# Side-chain substitutions in a minibinder for a VRR-NUC domain-containing protein

The target is a VRR-NUC domain-containing protein.

Target sequence: MTPLAPRCTHKKSNTAGQGSESQEQQALFAWWALAGPKLCPDRPAPVMYAIPNGGRRDAITGARLKAEGVLAGVPDIFLAVPAHGYAGLYIELKRRNGGRVSPAQKLVMQRLRSHGYACTVCHGCEAAINAIQSYLLWGEVFDGD

Starting minibinder: QKEFKSDAEFYKALRKALEQIKKEDPELYQDMLDFFKEEYEKNNIPADFILNLGEFGKASPEKYEKFMKVLNEQ

A model of the two together, with the target as the first chain:
Amino acid sequence: MTPLAPRCTHKKSNTAGQGSESQEQQALFAWWALAGPKLCPDRPAPVMYAIPNGGRRDAITGARLKAEGVLAGVPDIFLAVPAHGYAGLYIELKRRNGGRVSPAQKLVMQRLRSHGYACTVCHGCEAAINAIQSYLLWGEVFDGD
Amino acid sequence: QKEFKSDAEFYKALRKALEQIKKEDPELYQDMLDFFKEEYEKNNIPADFILNLGEFGKASPEKYEKFMKVLNEQ
């Protein structure tokens, strides 16, 4: 039996499993561009997008972004495809070897789950690919967080 | 074991098989789901479906054969 989806090609061509969060996210979206339509045959043009909420900015820039509605702790990625009773899947993407979920991220994800969204933390592109596939196949795997 | 012409055809068949099992054999569906959730929690990594299906087959060969029969009929 052939594996369901190919691995992230970015993982093999970059560093031996030590890509940054940005590199992992870039690989994920390169994969999604190719795989997304195949995974959602009943829903043309499925949407997944990044939520740019990184915070390497001075206090003035941070205050302006907060006033514009940026919420600290929001996951990096949203899969805007309802499935299995969920309104969509939020993904917090971390580098493969490390990366921690902050208290703000935990709180935001808890709130999102309470409003009918699936949320998961993925270390690396491959984990995120598996999470997306699991969500689309049988989102109940996320029940009971 | 059936070979599929493309990943898209395989995924489509897989979805249909899971939807069918959910409706027609909900006990099998729940057993598979529970197994995959345990592997997910144990490894802190969302499980590759094919790898977990293989591990499920080792743990529950008769249930695996039931699922594979449904999958191969799609």

Every structure and binding effect described here is predicted by computation rather than measured.

## 1. Leu33Arg

With Leu33Arg, predicted binding is improved, and the variant becomes the parent. Leu33, in the binder's second helix, rests against target Trp138, Glu140 and Val141. Arginine gives up Val141 but keeps the others and forms a salt bridge with Glu140. Its long stem and charged tip plausibly suit an aromatic ring beside an acid. Binder Asp48 also gains contact with target Ala5.

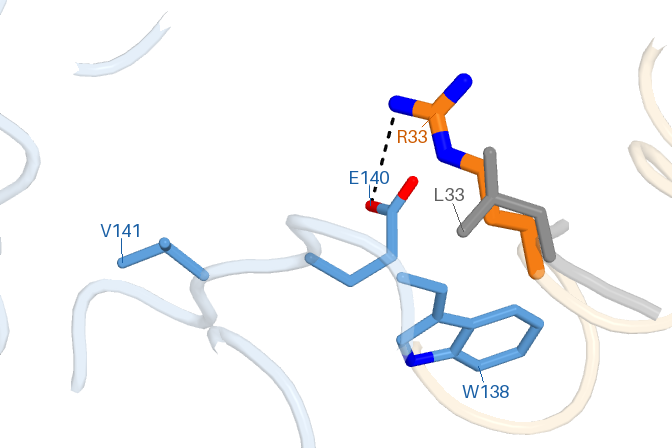
Leu33Arg beside target Trp138, Glu140 and Val141, with the old side chain in gray, the new one in orange and target residues in blue. The close-ups each come from a single predicted structure, whose polar contacts are dashed; the discussion ignores those that don't recur across predictions.

## 2. Leu18Arg

Leu18Arg comes out far behind in the prediction, and the parent stays. Leu18, in the binder's first helix, lies against target Leu137 and Trp138. The variant cannot be placed reliably, so its contacts are unknown, but a long, charged side chain is probably a poor match for this hydrophobic patch.

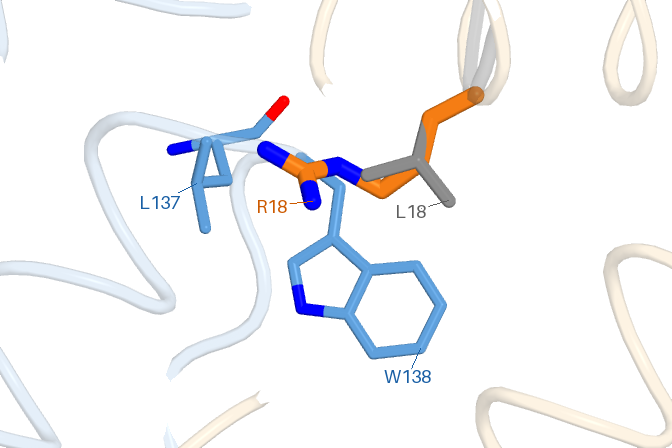
Leu18Arg overlaid on the parent's pose, near target Leu137 and Trp138.

## 3. Arg33Trp

The predicted effect of Arg33Trp is strongly negative, so arginine remains. Tryptophan cannot form the parent's salt bridge to target Glu140, and no dependable complex emerges. Since uncharged leucine works here in the starting design, the rigid bulk of the new ring next to target Trp138 may matter more than the lost charge.

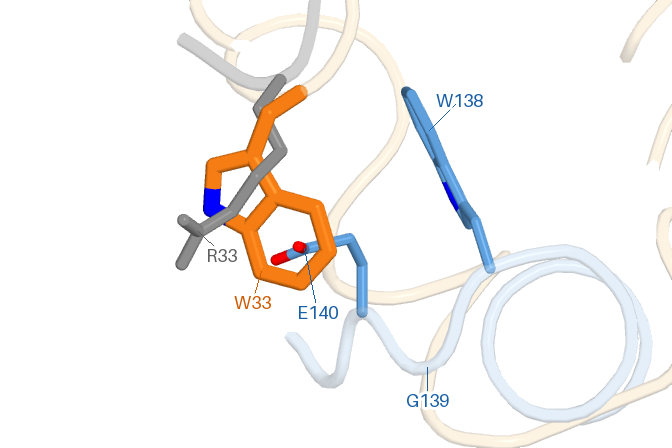
Arg33Trp overlaid on the parent's pose, with target Trp138, Gly139 and Glu140.

## 4. Leu18Asp

Leu18Asp sharply reduces predicted binding and is discarded. The model finds no convincing pose. Aspartate offers little nonpolar surface to target Leu137 and Trp138, and burying its carboxylate would be costly. With either charge faring badly, the site appears to prefer a hydrocarbon.

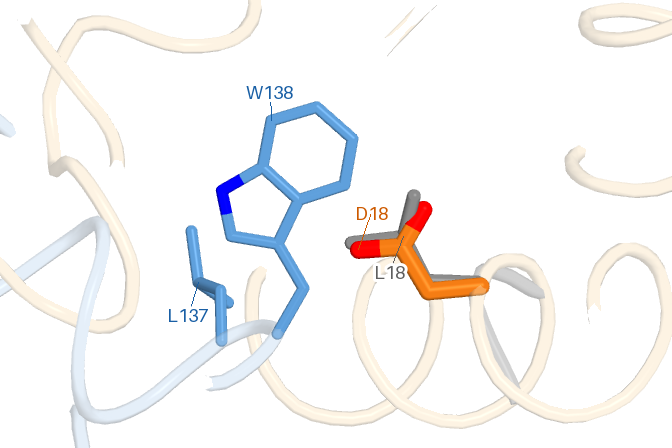
Leu18Asp superimposed on the parent's pose, beside target Leu137 and Trp138.

## 5. Tyr40Leu

For Tyr40Leu, the predicted effect is large and negative, and the parent is kept. Tyr40, in the binder's second helix, meets Phe142 in the target's C-terminal tail. Leucine is hydrophobic but shorter, with neither ring nor hydroxyl. The variant's placement is too uncertain to show which loss matters.

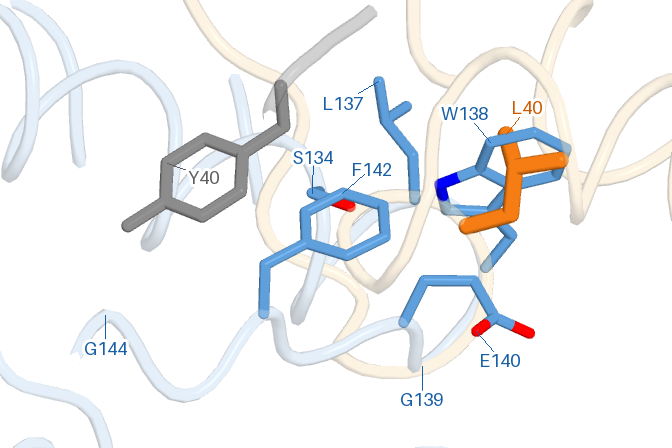
Tyr40Leu overlaid on the parent's pose, among target residues including Trp138, Phe142 and Gly144.

## 6. Phe36Leu

Phe36Leu comes out behind in the prediction and is dropped. Both side chains reach from the binder's second helix to target Trp138, though leucine probably covers the indole less well than an aromatic ring does. Elsewhere, binder Asp48 loses contact with target Ala5.

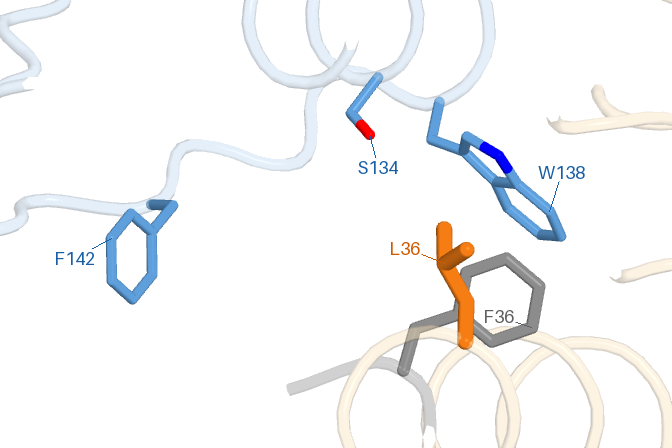
Phe36Leu with target Ser134, Trp138 and Phe142.

## 7. Phe49Leu

Predicted binding is reduced by Phe49Leu, so phenylalanine stays. From the binder's third helix, Phe49 spans target Leu137 and Trp138, whereas leucine reaches only Leu137. The larger ring seems necessary to cover both. Binder Ala8 also parts from target Lys38.

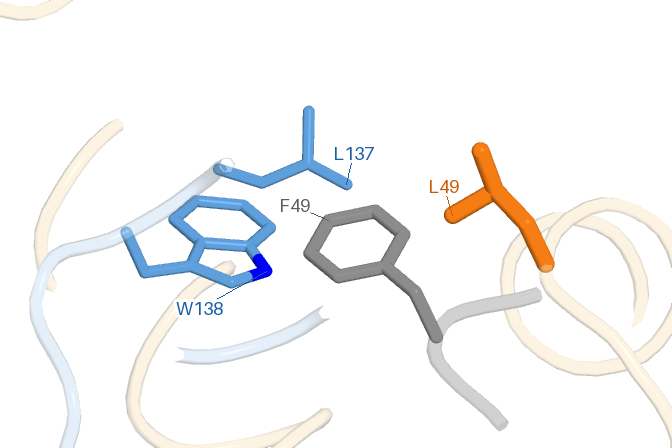
Phe49Leu next to target Leu137 and Trp138.

## 8. Tyr11Ile

Tyr11Ile has a positive predicted effect and joins Leu33Arg in the new parent. Tyr11, in the binder's first helix, touches target Leu4, Leu39 and Leu137. Isoleucine keeps these and adds Pro41, suggesting that a compact, branched side chain fits this aliphatic cluster better.

Other contacts move too. Binder Phe36 gains target Phe142, while binder Ala8, Pro46 and Asp48 lose their packing against target Lys38, Asn130 and Ala5, respectively.

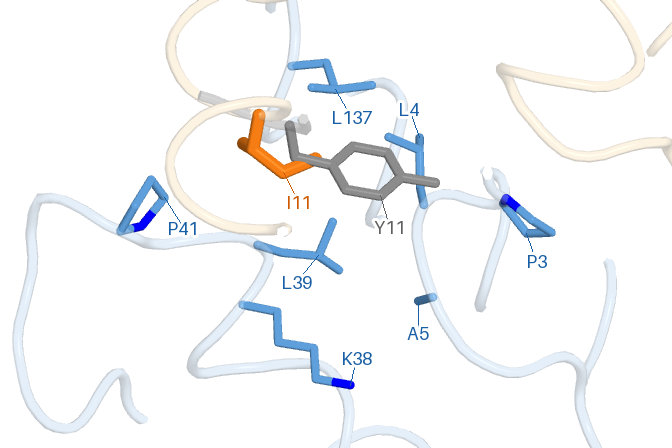
Tyr11Ile among target residues including Leu4, Leu39, Pro41 and Leu137.

## 9. Leu14Ala

With Leu14Ala, predicted binding is greatly reduced, and the substitution is rejected. Leu14 extends from the binder's first helix to target Leu137. No trustworthy pose is found for the variant, but a lone methyl group would likely leave a gap in the hydrophobic interface.

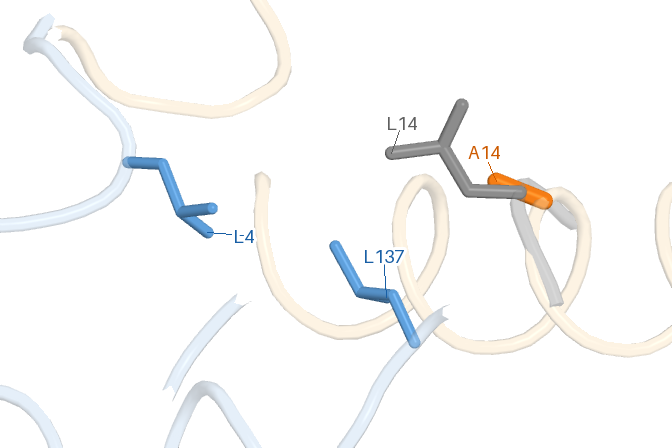
Leu14Ala near target Leu4 and Leu137.

## 10. Tyr40Phe

Tyr40Phe falls far behind in the prediction, leaving the parent in place. In this parent, Tyr40 lies along target Phe142, Asp143 and Gly144 and hydrogen-bonds to the backbone of Phe142. Phenylalanine removes only the hydroxyl, yet the complex becomes uncertain. That suggests the hydroxyl helps hold the target's tail, and leucine lacks it too.

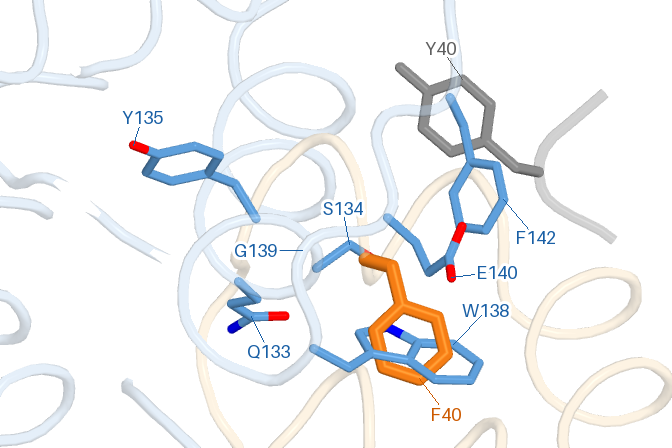
Tyr40Phe overlaid on the parent's pose, with target residues including Ser134, Trp138 and Phe142.

## 11. Leu18Ala

The prediction for Leu18Ala is strongly negative, so Leu18 is retained. Again there is no reliable pose. Alanine adds no charge, so charge alone cannot account for the results at this position. More likely, target Leu137 and Trp138 need a nonpolar partner of about leucine's size.

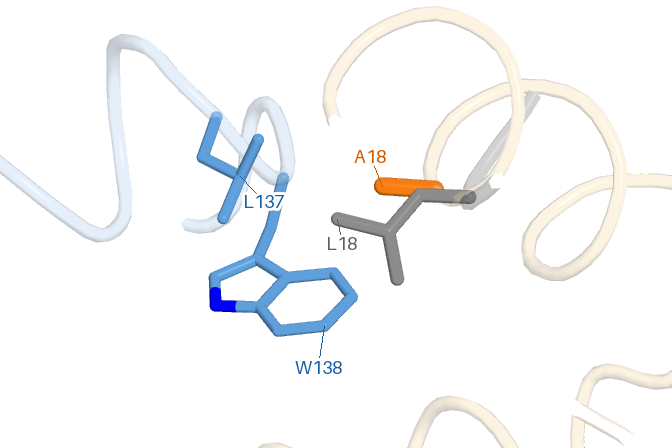
Leu18Ala beside target Leu137 and Trp138.

## 12. Ala47Gln

Ala47Gln markedly reduces predicted binding and is not kept. Ala47, in the loop between the binder's second and third helices, only grazes target Asn130, and glutamine merely brushes Gln133. Neighboring binder Pro46 gains target Glu126 but loses its backbone hydrogen bond to Asn130, and binder Phe36 loses target Phe142. The penalty may come from the loop sitting differently, since the side chain's own contacts explain little.

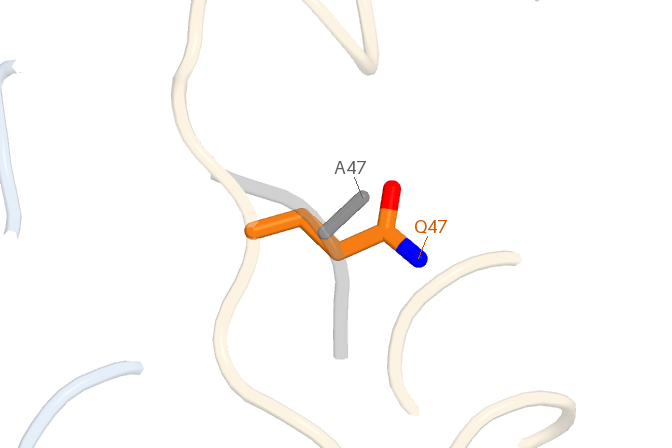
Ala47Gln with the parent laid onto the variant's pose and no target residue close enough to be drawn.

## 13. Asp48Arg

Asp48Arg has a negative predicted effect, and the parent stands. Asp48, in the same binder loop, makes glancing contact with target Pro3, Arg7, Asn130 and Gln133. Arginine forms a salt bridge with target Glu126 and rests against Ile129. These apparently favorable contacts do not explain the result, although replacing a negative charge with a positive one near target Arg7 could carry a cost.

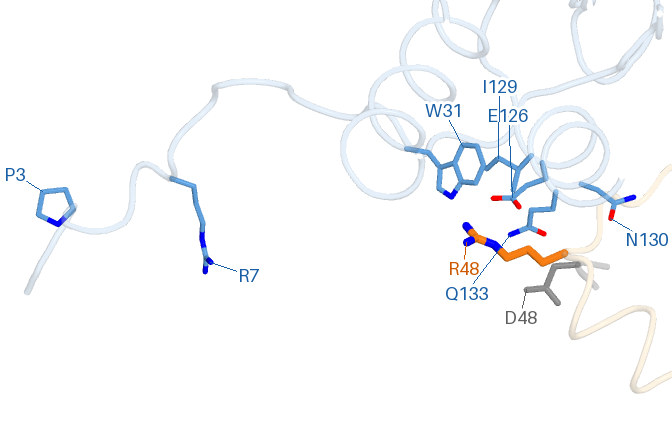
Asp48Arg among target residues including Pro3, Arg7, Glu126 and Ile129.

## 14. Ala8Ser

Ala8Ser comes out ahead in the prediction and is carried forward. Ala8, in the binder's first helix, just skims target Lys38 and Pro41, and serine skims only Pro41. Binder Asp7 also loses its packing against Lys38. A small polar group is reasonable at an interface edge, but the contacts offer no explanation for the gain.

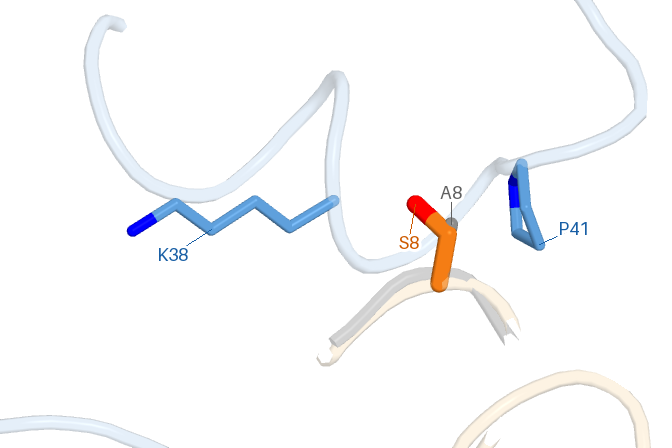
Ala8Ser near target Lys38 and Pro41.

## 15. Phe36Tyr

Under Phe36Tyr, predicted binding is reduced, and the parent is unchanged. Both rings contact target Trp138 and Phe142. The added hydroxyl gains no hydrogen bond to the target, so it may crowd the site or be shielded from water without compensation.

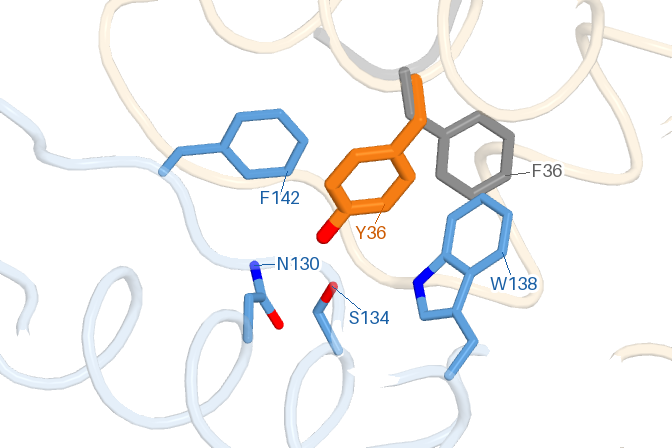
Phe36Tyr with target Asn130, Ser134, Trp138 and Phe142.

## 16. Ala47Lys

Ala47Lys improves predicted binding and becomes part of the parent. Like alanine, lysine only grazes target Asn130, and it also brushes Ser134. The larger changes lie elsewhere. Binder Arg33 and Tyr40 gain hydrogen bonds to the backbone of target Trp138 and Gly144, respectively, and binder Pro46 gains target Ala131. Target Glu140 loses its hydrogen bond with binder Tyr29 and its salt bridge with Arg33, while binder Phe36 loses target Phe142.

The benefit is probably indirect. Unlike glutamine, lysine preserves the hydrogen bond between binder Pro46 and target Asn130, which may help explain their opposite outcomes.

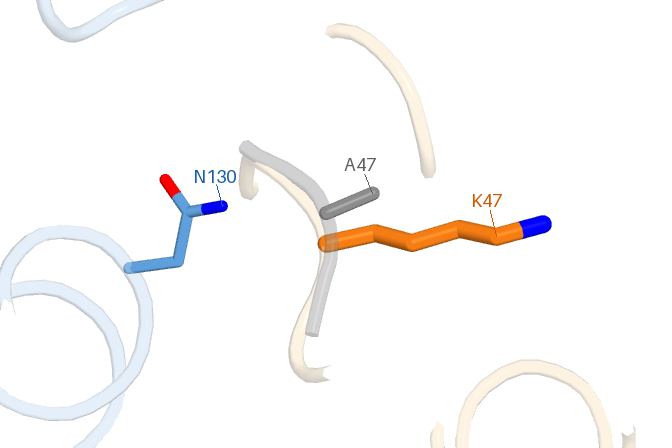
Ala47Lys beside target Asn130.

## 17. Tyr40Ala

The predicted effect of Tyr40Ala is heavily negative, so tyrosine stays. Tyr40 rests on target Phe142 and hydrogen-bonds to the backbone of Gly144, whereas alanine hardly reaches Phe142 or Asn130.

The binder shifts. Its Ile11 loses target Leu4, and its Arg33 and Pro46 lose their hydrogen bonds to target Trp138 and Asn130. Binder Asp7, Arg33 and Lys37 pick up contacts with target Lys38, Glu140 and Phe142, respectively, apparently too little to compensate. Tyrosine seems to anchor the whole pose.

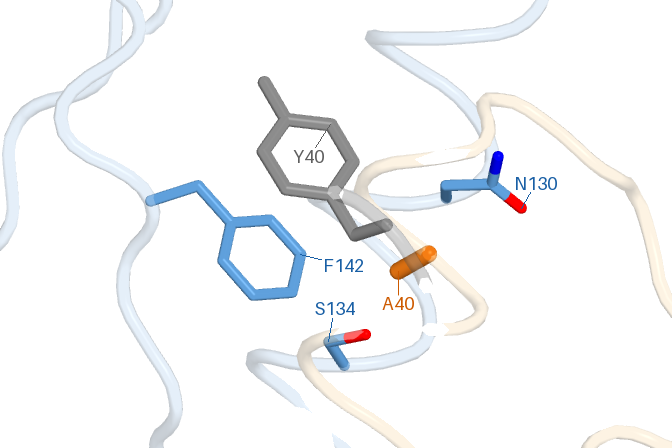
Tyr40Ala with the parent laid onto the variant's pose, near target Asn130, Ser134 and Phe142.

## 18. Asp7Asn

Asp7Asn ends up far behind in the prediction and is set aside. In this parent, Asp7 in the binder's first helix forms a salt bridge with target Lys38. Asparagine has a similar shape but no charge, so losing that attraction is a plausible cause, though the variant's pose is too doubtful to confirm it.

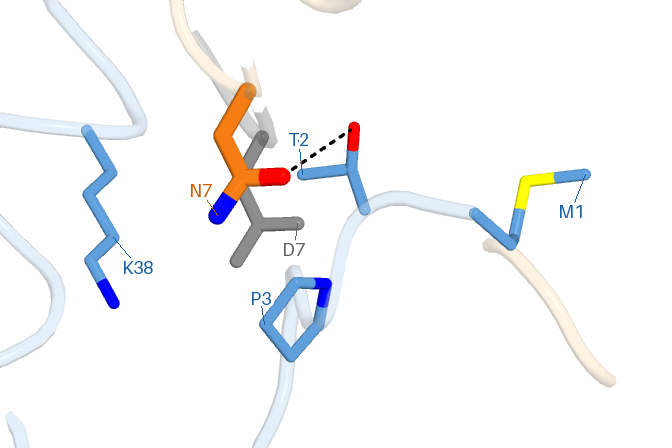
Asp7Asn with target Met1, Thr2, Pro3 and Lys38.

## 19. Phe36Ala

Predicted binding drops steeply with Phe36Ala, and the parent is retained. The ring that lies against target Trp138 is gone, and no credible pose results. Leucine and tyrosine cost less, which suggests that the site needs bulk and prefers a plain aromatic ring.

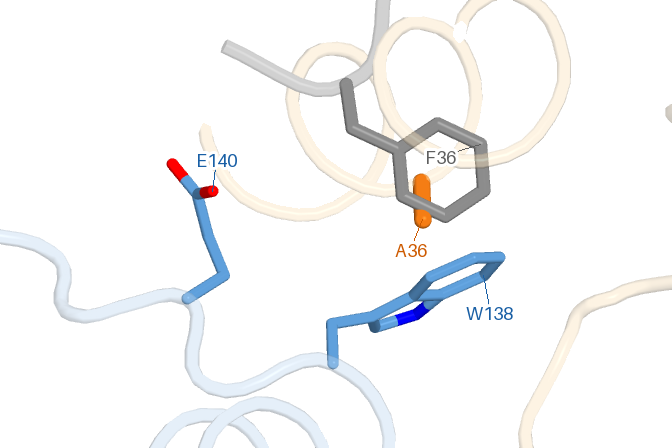
Phe36Ala near target Trp138 and Glu140.

## What this target wants from a binder

The best design carries Ala8Ser/Tyr11Ile/Leu33Arg/Ala47Lys. It comes out far ahead of the starting design in the prediction, and its interface is modelled with confidence.

Final sequence: QKEFKSDSEFIKALRKALEQIKKEDPELYQDMRDFFKEEYEKNNIPKDFILNLGEFGKASPEKYEKFMKVLNEQ

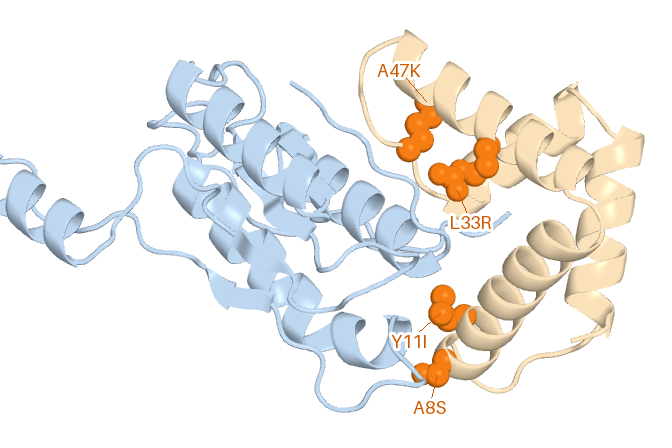
The final complex, with the target in pale blue, the binder in pale orange and side chains that differ from the start as orange spheres.

The predictions favor close hydrophobic coverage of target Leu137 and Trp138, supplied by leucines at binder positions 14 and 18 and phenylalanines at 36 and 49. Beside this core, compact isoleucine at binder position 11 suits target Leu4, Leu39 and Pro41.

They also favor particular polar groups around it: tyrosine at binder position 40 to hydrogen-bond with the target's tail, arginine at 33 to lie along target Trp138 and bond to its backbone, and aspartate at 7 opposite target Lys38. In the binder's loop, Pro46 hydrogen-bonds through its backbone to target Asn130, and Asp48 bonds to the backbone of target Leu4 and Ala5 in the final model. Ser8 and Lys47 are preferred at the binder's edge, for reasons their own contacts leave unclear.

The changes to avoid, by these predictions, are smaller side chains in the binder's hydrophobic core, a charge at 18, tryptophan at 33, glutamine at 47, arginine at 48 and loss of the charge at 7. A hydroxyl needs to be judged by its site: adding one at binder position 36 reduces predicted binding, while removing the one at 40 reduces it far more.